# Editing an antibody Fv against a DUF2218 domain-containing protein

The target is a DUF2218 domain-containing protein from Alphaproteobacteria: MTETLTYQTGTFTTDHASKYLQQLCKHFAHKIEVEYDPSSARMALPTGPATLAADGDRLTARISGADDAALDRARHIIDDHLKRFAHRENFEAMDWQAA

The starting Fv, numbered sequentially along each chain: VH: EVQLVQSGAEVKKPGESLKISCKGSGYSFIFFQIGWVRQMPGKGLEWMGIIDIAQSTTRYSPSFQGQVTISADKSITTAYLQWSSLKASDTAMYYCARQGDDIFGPLEYWGQGTLVTVSS VL: DIVMTQTPLSSPVTLGQPASISCRSSQSLLSDAGDTLLSWLQQRPGQPPRLLIYKASNRFSGVPDRFSGSGAGTDFTLKISRVEAEDVGVYYCMQDLLLPETFGGGTKVEIK

Modelled complex:
């Protein structure tokens, strides 16, 4: 049976949206399939496919998962790594919204 | 509790096919990756490859690319390692292991192993 | 591929005495996110490997505190402060930074 995926979208307003997108992708590409350029990315997270977009001062992540536990893990994967890369901006978490 | 239970020992002849299994329980199977590791008799550990369960995508060690197939059946929470044509040099212990919840996490939980013996 | 080199190949130890195992990687295991991605596994005779240490120094759940890991960059050490009979086995380092994952050649700890 095909699993039904649910989605969430996170946003982070920053002058460095493209830089963080590329840092995330460079880091994750060591372990998972990642396709990216300076403005967009597709990542094969274990919890489900994810995409990133850098559009001006906005970094957007769209994550997927089969249930709330998968989405929670995907959020933590993204947020924990952004905390590392965006520590100078005191980043704690993206603004996560349904779809 | 997290458990990985592998199928039983196999005795095969060169040229035969084989599919061994690794059944996960005690966790949400589709959220994690399952890796396969070979240990030849009296030797160390060799990473063979890994599967993303949710996406059914695989990454193989160059040494094993084209030699084996890694797959999974989400409906029965089971990963597989498969040969289309066994060689005597495939005689080894084969382990499955679950990668931790950080995608840079280690192989945390290991199955009990499946001994594969290939001899004429 | 990252080459992992372990020494010694064998470490005979008197019960209750410390043991120390070294692992060297062919390149730094420091990730872009600032983690040192080195793990230690224990394989007791006739058993599957078991995770002891991850991220160079963190003990995995259920691992006794006599096991400790240290190191950075390319040089790492696993220490057993007081070896017990149940610690007999082969210990492997493993790098978690790049695929393919790679292992050291193993160090056999045995009671003399």
């Amino acid at each position: 049976m095909t699993e039904t995926l649910t989605y969430q979208t996170g946003t982070f307003t920053t002058d460095h949206a493209s830089k963080y997108l590329q840092q995330l992708c460079k880091h994750f590409a060591h372990k998972i399939e990642v396709e990216y350029d300076p403005s967009s990315a597709r990542m094969a997270l274990p919890t489900g496919p994810a995409t990133l977009a850098a559009d001006g001062d906005r970094l957007t992540a769209r994550i997927s998962g089969a249930d709330d536990a998968a989405l929670d893990r995907a959020r933590h994967i993204i947020d924990d790594h952004l905390k590392r890369f965006a520590h100078r901006e005191n980043f704690e978490a993206m603004d996560w919204q349904a779809a | 509790e997290v458990q990985l239970v592998q199928s039983g020992a196999e005795v095969k002849k060169p040229g035969e096919s084989l599919k061994i299994s690794c059944k996960g329980s005690g966790y949400s199977f589709i959220f994690f990756q399952i890796g396969w590791v070979r240990q030849m008799p009296g030797k160390g550990l060799e990473w063979m490859g890994i599967i993303d369960i949710a996406q059914s995508t695989t990454r193989y060690s160059p040494s094993f690319q084209g030699q084996v197939t890694i797959s999974a059946d989400k409906s029965i929470t089971t990963a597989y390692l498969q040969w289309s044509s066994l060689k005597a040099s495939d005689t080894a212990m084969y382990y499955c292991a679950r990668q931790g919840d950080d995608i840079f996490g280690p192989l945390e939980y290991w199955g009990q192993g499946t001994l594969v013996t290939v001899s004429s | 591929d990252i080459v992992m080199t372990q020494t010694p190949l064998s470490s005979p130890v008197t019960l209750g005495q410390p043991a120390s195992i070294s692992c060297r990687s062919s390149q730094s295991l420091l990730s872009d996110a600032g983690d040192t991605l080195l793990s230690w596994l224990q394989q007791r005779p006739g058993q599957p490997p078991r995770l002891l240490i991850y991220k160079a120094s963190n003990r995995f759940s259920g691992v006794p505190d006599r096991f400790s890991g240290s190191g950075a960059g390319t040089d790492f050490t696993l220490k057993i402060s007081r070896v017990e009979a149940e610690d007999v086995g082969v210990y492997y380092c493993m790098q978690d930074l790049l695929l393919p994952e790679t292992f050291g050649g193993g160090t056999k700890v045995e009671i003399k």

All structures and binding effects described here are computed predictions, not measurements.

## 1. Light D35E

Light Asp35, in CDR-L1, forms a salt bridge with target Arg84, and D35E lengthens it. The candidate scores below the starting design and cannot be placed reliably on the target. Since the charge is unchanged, the extra methylene may put the carboxylate out of position.

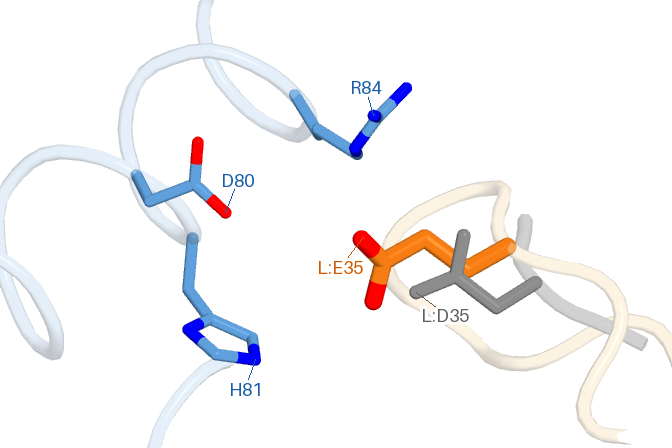
Light D35E, with the old side chain in gray, the new one in orange, and target Asp80, His81 and Arg84 in blue. These views use one predicted model apiece and draw its polar contacts as dashes; a bond that most other predictions lack is treated as absent in the text.

## 2. Light L98Y

In CDR-L3, L98Y replaces a leucine resting against target His30. The result is level with the start. Tyrosine meets the same histidine, so its ring apparently adds little, and leucine stays.

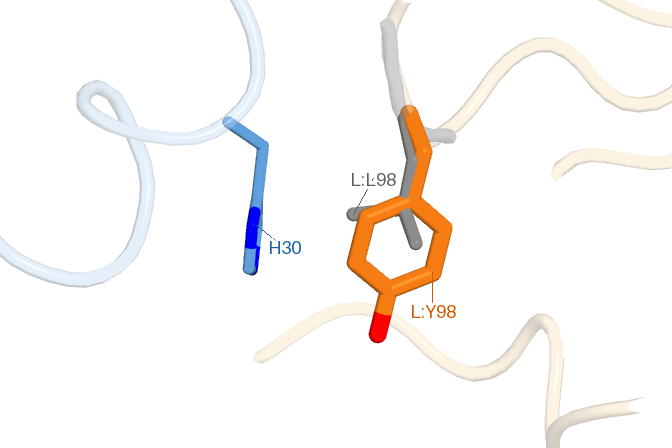
Light L98Y beside target His30.

## 3. Light D32R+D35K

These edits reverse the charges of light Asp32, which lies against target His27 and Phe85, and light Asp35, which pairs with target Arg84. Together they score below the start, with no dependable binding pose. Repulsion from the arginine is plausible, though neither edit is tested alone.

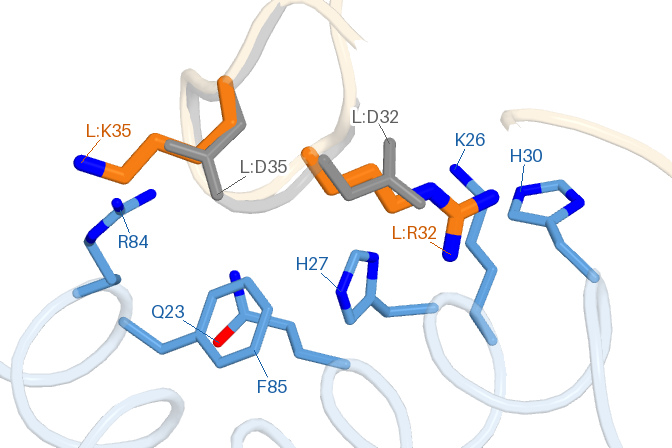
Light D32R+D35K laid onto the earlier design's pose, near target Lys26, His27, Arg84 and Phe85.

## 4. Heavy T57Y + light E101D

Heavy Thr57, in CDR-H2, has no lasting target contact, while light Glu101, in CDR-L3, forms a salt bridge with target Lys31. The candidate scores about the same as the start and is set aside. Tyrosine only grazes target Glu33 and the shorter acid keeps the bridge, so little seems to change.

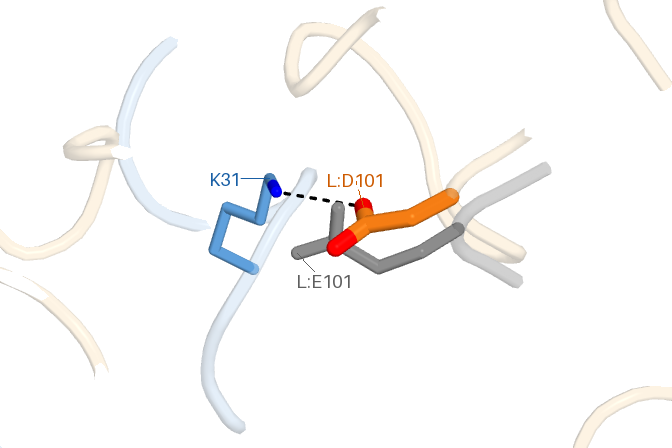
Light E101D beside target Lys31.

## 5. Heavy D52R+I103M

Heavy Asp52, in CDR-H2, brushes target Ala44 and Pro46; heavy Ile103, in CDR-H3, nestles against target Phe28, Ile32 and Pro46. The pair scores on a par with the start and is not kept. Methionine preserves those hydrophobic contacts, while arginine meets target Ile32 and hydrogen-bonds to the target Lys31 backbone. Why the added contacts bring no gain is unclear.

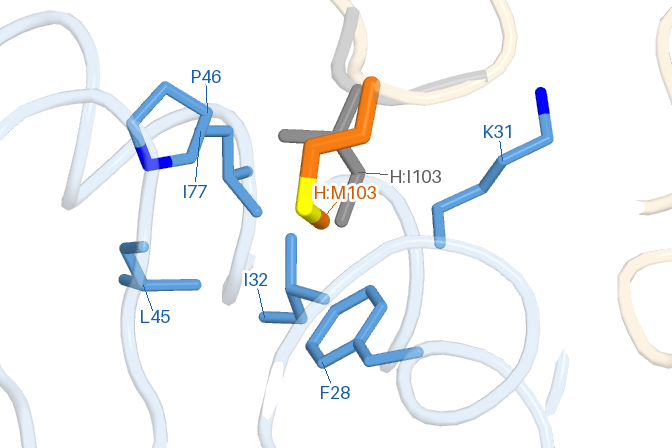
Heavy I103M among target Phe28, Ile32 and Pro46.

## 6. Heavy I103F

Phenylalanine now replaces the isoleucine lying against target Phe28, Ile32 and Pro46. This scores below the start, and no convincing pose emerges. The patch may accommodate isoleucine or flexible methionine yet lack room for a rigid ring.

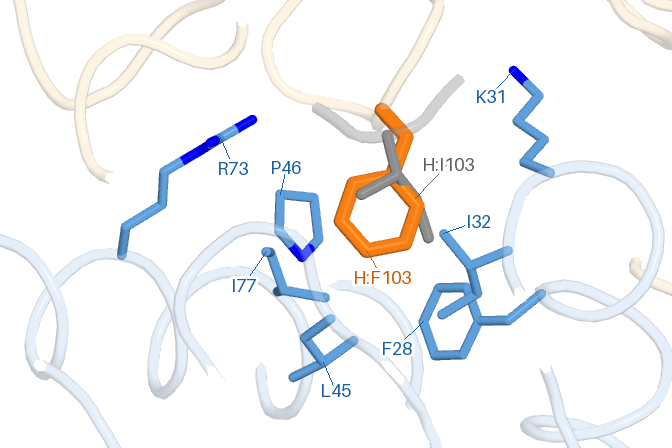
Heavy I103F with target Phe28, Ile32, Leu45 and Pro46.

## 7. Light L99H

Light Leu99, in CDR-L3, leans on target Lys31. With histidine there, the design scores level with the start, which is retained. The contact survives, suggesting that it does not require an aliphatic side chain.

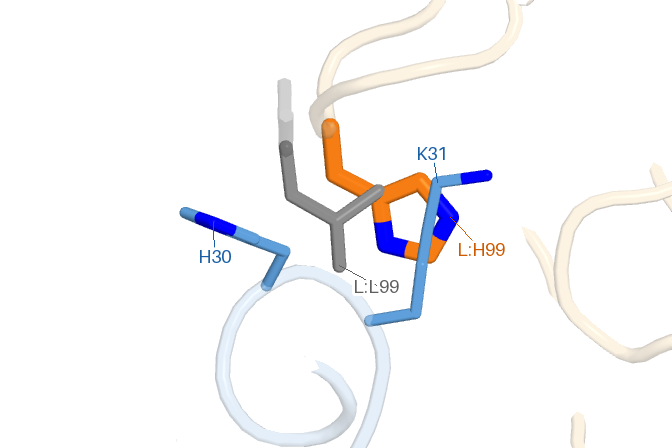
Light L99H near target His30 and Lys31.

## 8. Heavy D101W + light D35W

Tryptophan replaces both heavy Asp101, a CDR-H3 residue with a backbone hydrogen bond to target Arg73, and light Asp35, the partner of target Arg84. The candidate roughly ties with the start and is dropped. Heavy Trp101 keeps the bond and lies along Arg73, while light Trp35 covers target Asp80, His81 and Arg84. New packing may offset the lost salt bridge.

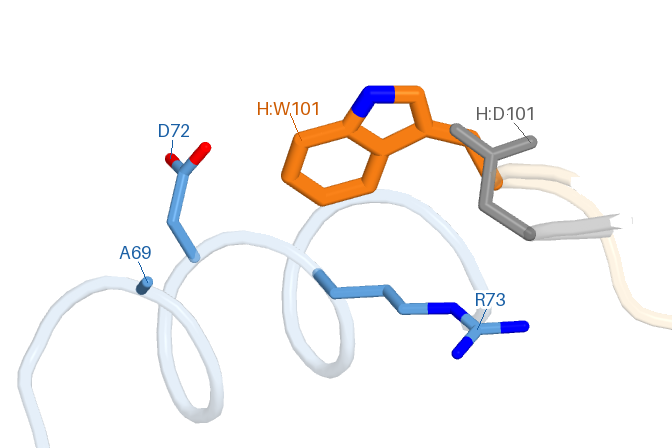
Heavy D101W with target Ala69, Asp72 and Arg73.

## 9. Heavy I30D

I30D puts an acid in CDR-H1, where isoleucine lightly touches target Glu3, Pro46 and Ala66. It scores below the start. The pose is uncertain, but a negative charge near Glu3 could be repelled.

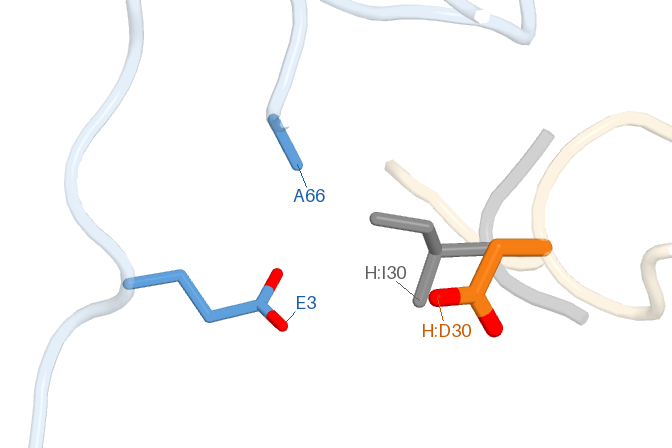
Heavy I30D near target Glu3 and Ala66.

## 10. Heavy D101E

D101E extends the aspartate that makes a backbone hydrogen bond to target Arg73. The score is essentially unchanged, so the start remains the best design so far. Glutamate keeps the bond and adds packing against Arg73; a backbone interaction probably depends little on the side chain.

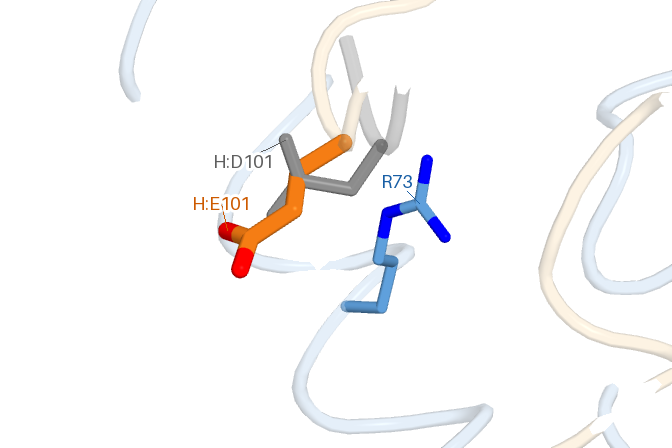
Heavy D101E beside target Arg73.

## 11. Heavy A54I+T57L

Both edits enlarge CDR-H2 residues: heavy Ala54 skims target Pro46 and Thr47, and heavy Thr57 has no steady partner. The candidate scores above the start and becomes the best design so far. Isoleucine packs against target Thr47, leucine just reaches target Glu33 and Ala44, and heavy Phe31 shifts its contacts. Larger nonpolar groups may fit this surface more closely, though the credit cannot be divided.

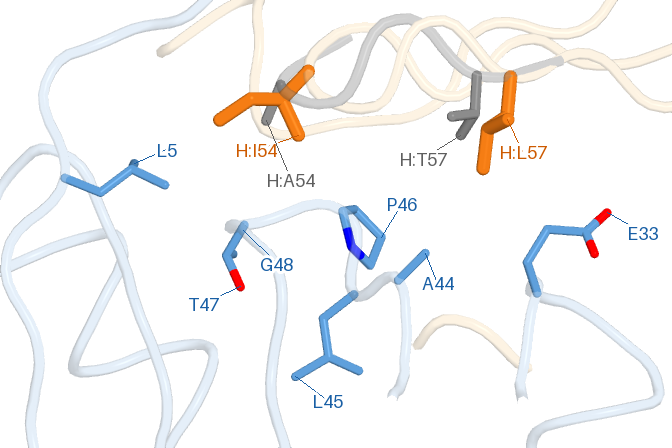
Heavy A54I+T57L with target Glu33, Ala44, Pro46 and Thr47.

## 12. Heavy F31S

F31S removes a CDR-H1 ring that presses on target Thr47, Ala66 and Ala70, at a position with a backbone hydrogen bond to target Arg73. It scores far above the best design so far and is carried forward.

Serine keeps only the backbone bond. Elsewhere, heavy Asp101 settles against Arg73, heavy Ile103 trades target Pro46 for Lys31 and Leu45, and heavy Ile54 leaves Thr47. The ring may have kept neighboring loops from seating well: a side chain can touch the target extensively and still be in the way.

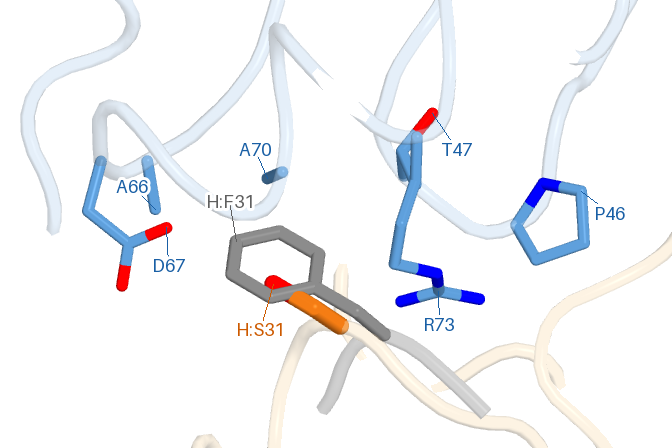
Heavy F31S with target Thr47, Ala66, Ala70 and Arg73.

## 13. Heavy L57S + light A33D

Heavy Leu57 now rests on target Glu33. Light Ala33, in CDR-L1, contacts target His27 and Arg84, with a backbone hydrogen bond to the latter. Changing both scores below the best design so far. Aspartate adds hydrogen bonds to target His27 and His81, but serine loses touch with the target. The lost packing, or the cost of burying a charge, may outweigh the new bonds.

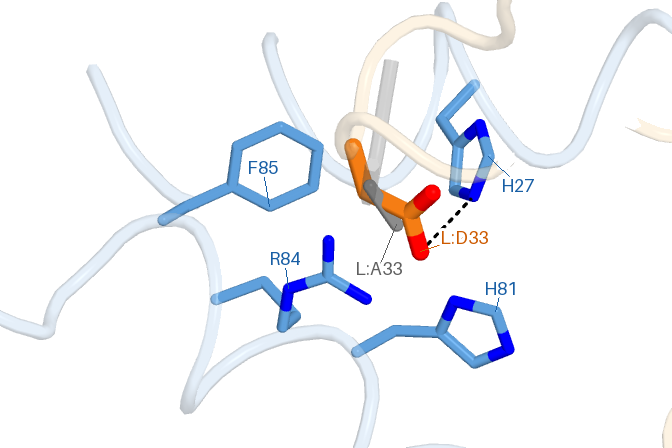
Light A33D among target His27, His81, Arg84 and Phe85.

## 14. Heavy I30F + light L98S

Heavy Ile30 sits against target Glu3 and Ala66, and light Leu98 against target His30. This combination scores below the best design so far. Phenylalanine lies along target Met1, Thr2 and Glu3, while serine scarcely reaches target His30 and Lys31. Either reliance on a possibly mobile terminus or thinner packing at His30 could be responsible.

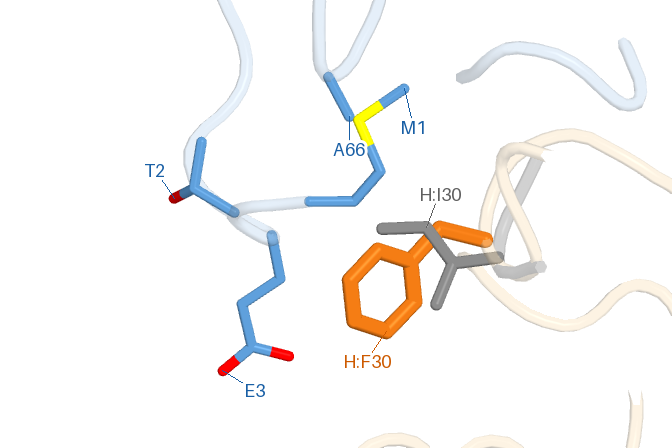
Heavy I30F near target Met1, Thr2, Glu3 and Ala66.

## 15. Heavy I30V + light L98Q

The same isoleucine, on target Glu3 and Ala66, becomes valine, and the leucine on target His30 becomes glutamine. The candidate scores alongside the best design so far without replacing it. Valine grazes target Pro46 and Ala66, and glutamine maintains the His30 packing. Staying near the original sizes may explain the tolerance.

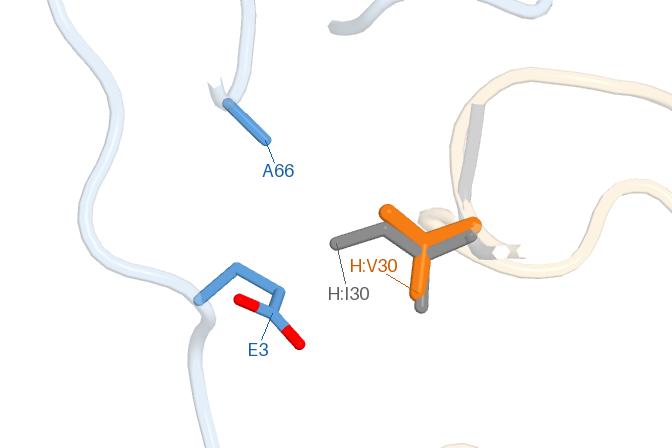
Heavy I30V near target Glu3 and Ala66.

## 16. Heavy D102N + light L98T

Heavy Asp102, in CDR-H3, makes glancing contact with target Ile77 and His81, while light Leu98 meets target His30. These edits score even with the best design so far and are not adopted. Asparagine remains marginal, and threonine both packs and hydrogen-bonds with His30. Those bonds may merely replace ones to water.

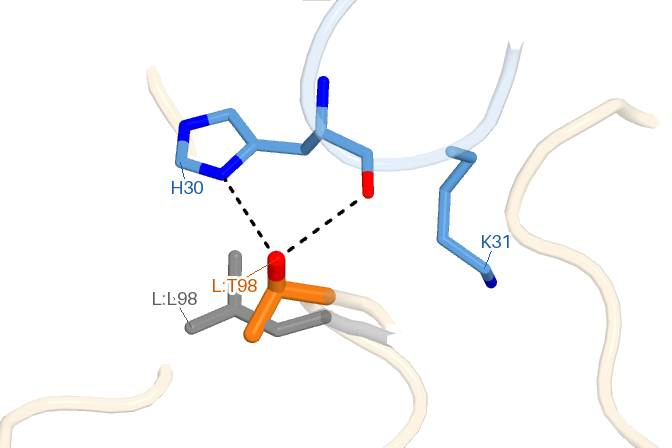
Light L98T beside target His30 and Lys31.

## 17. Heavy D52N+G105S

Heavy Asp52 lies at the fringe of target Ala44, Leu45 and Pro46; heavy Gly105, in CDR-H3, has no stable target contact. Scoring above the best design so far, this candidate takes its place.

Asparagine hydrogen-bonds to the backbone of target Ala44 and Leu45, plausibly because its amide can donate hydrogen bonds where a carboxylate cannot. Heavy Asp101 gains a salt bridge with target Arg73, and heavy Asp102 a hydrogen bond to target His81. Serine finds no steady partner but could shape CDR-H3, so either edit may contribute.

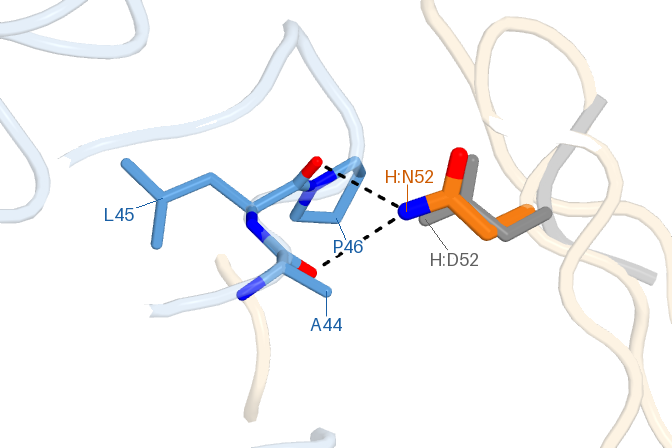
Heavy D52N with target Ala44, Leu45 and Pro46.

## 18. Heavy D101E + light A33D

Heavy Asp101 holds target Arg73 by a salt bridge and a backbone bond, and light Ala33 touches target His27 and Arg84. The pair scores level with the best design so far and is left out. Glutamate only packs against Arg73, while light Asp33 hydrogen-bonds to target His27 and His81. Gains and losses may cancel.

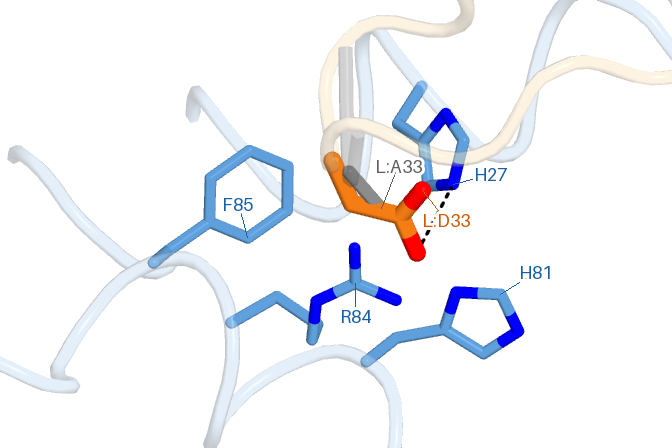
Light A33D with target His27, His81, Arg84 and Phe85.

## What the predictions favor

The best design overall carries heavy F31S+D52N+A54I+T57L+G105S and scores far above the start: VH: EVQLVQSGAEVKKPGESLKISCKGSGYSFISFQIGWVRQMPGKGLEWMGIINIIQSLTRYSPSFQGQVTISADKSITTAYLQWSSLKASDTAMYYCARQGDDIFSPLEYWGQGTLVTVSS VL: DIVMTQTPLSSPVTLGQPASISCRSSQSLLSDAGDTLLSWLQQRPGQPPRLLIYKASNRFSGVPDRFSGSGAGTDFTLKISRVEAEDVGVYYCMQDLLLPETFGGGTKVEIK

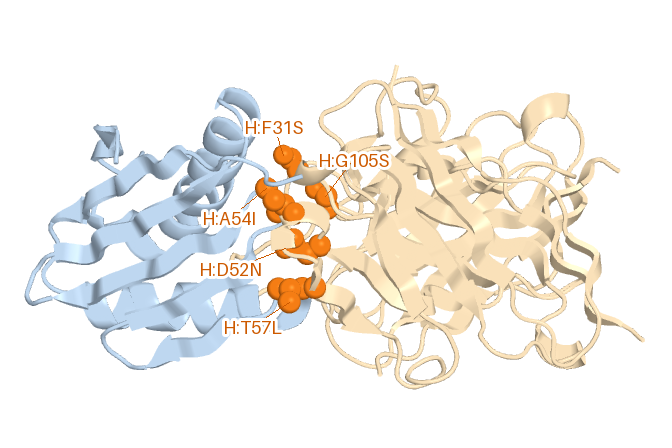
The final complex, with the target pale blue, the binder pale orange and side chains that differ from the start as orange spheres.

On the heavy chain, the predictions most clearly favor small serine over phenylalanine at position 31, keeping the backbone bond to target Arg73. They also favor aliphatic residues at 54 and 57, and Asn52 facing the target's Ala44–Leu45 backbone together with Ser105, although each is supported only as a pair. In CDR-H3, Ile103 fills the hydrophobic patch at target Phe28, Ile32 and Pro46, while heavy Phe104 lies against target His27, Lys31 and His81. Heavy Asp101 and Asp102 engage target Arg73 and His81 but appear tolerant of substitution.

On the light chain, the modelled interface pairs the acids Asp32, Asp35 and Glu101 with target Lys26, Arg84 and Lys31, respectively. Light positions 98 and 99 accept varied side chains that keep packing against target His30 and Lys31.

The predictions disfavor phenylalanine at heavy 103, aspartate at heavy 30, glutamate at light 35, and positive charges at light 32 and 35 together. Serine at heavy 57 or light 98 and phenylalanine at heavy 30 also warrant caution, though they appear only in combined edits.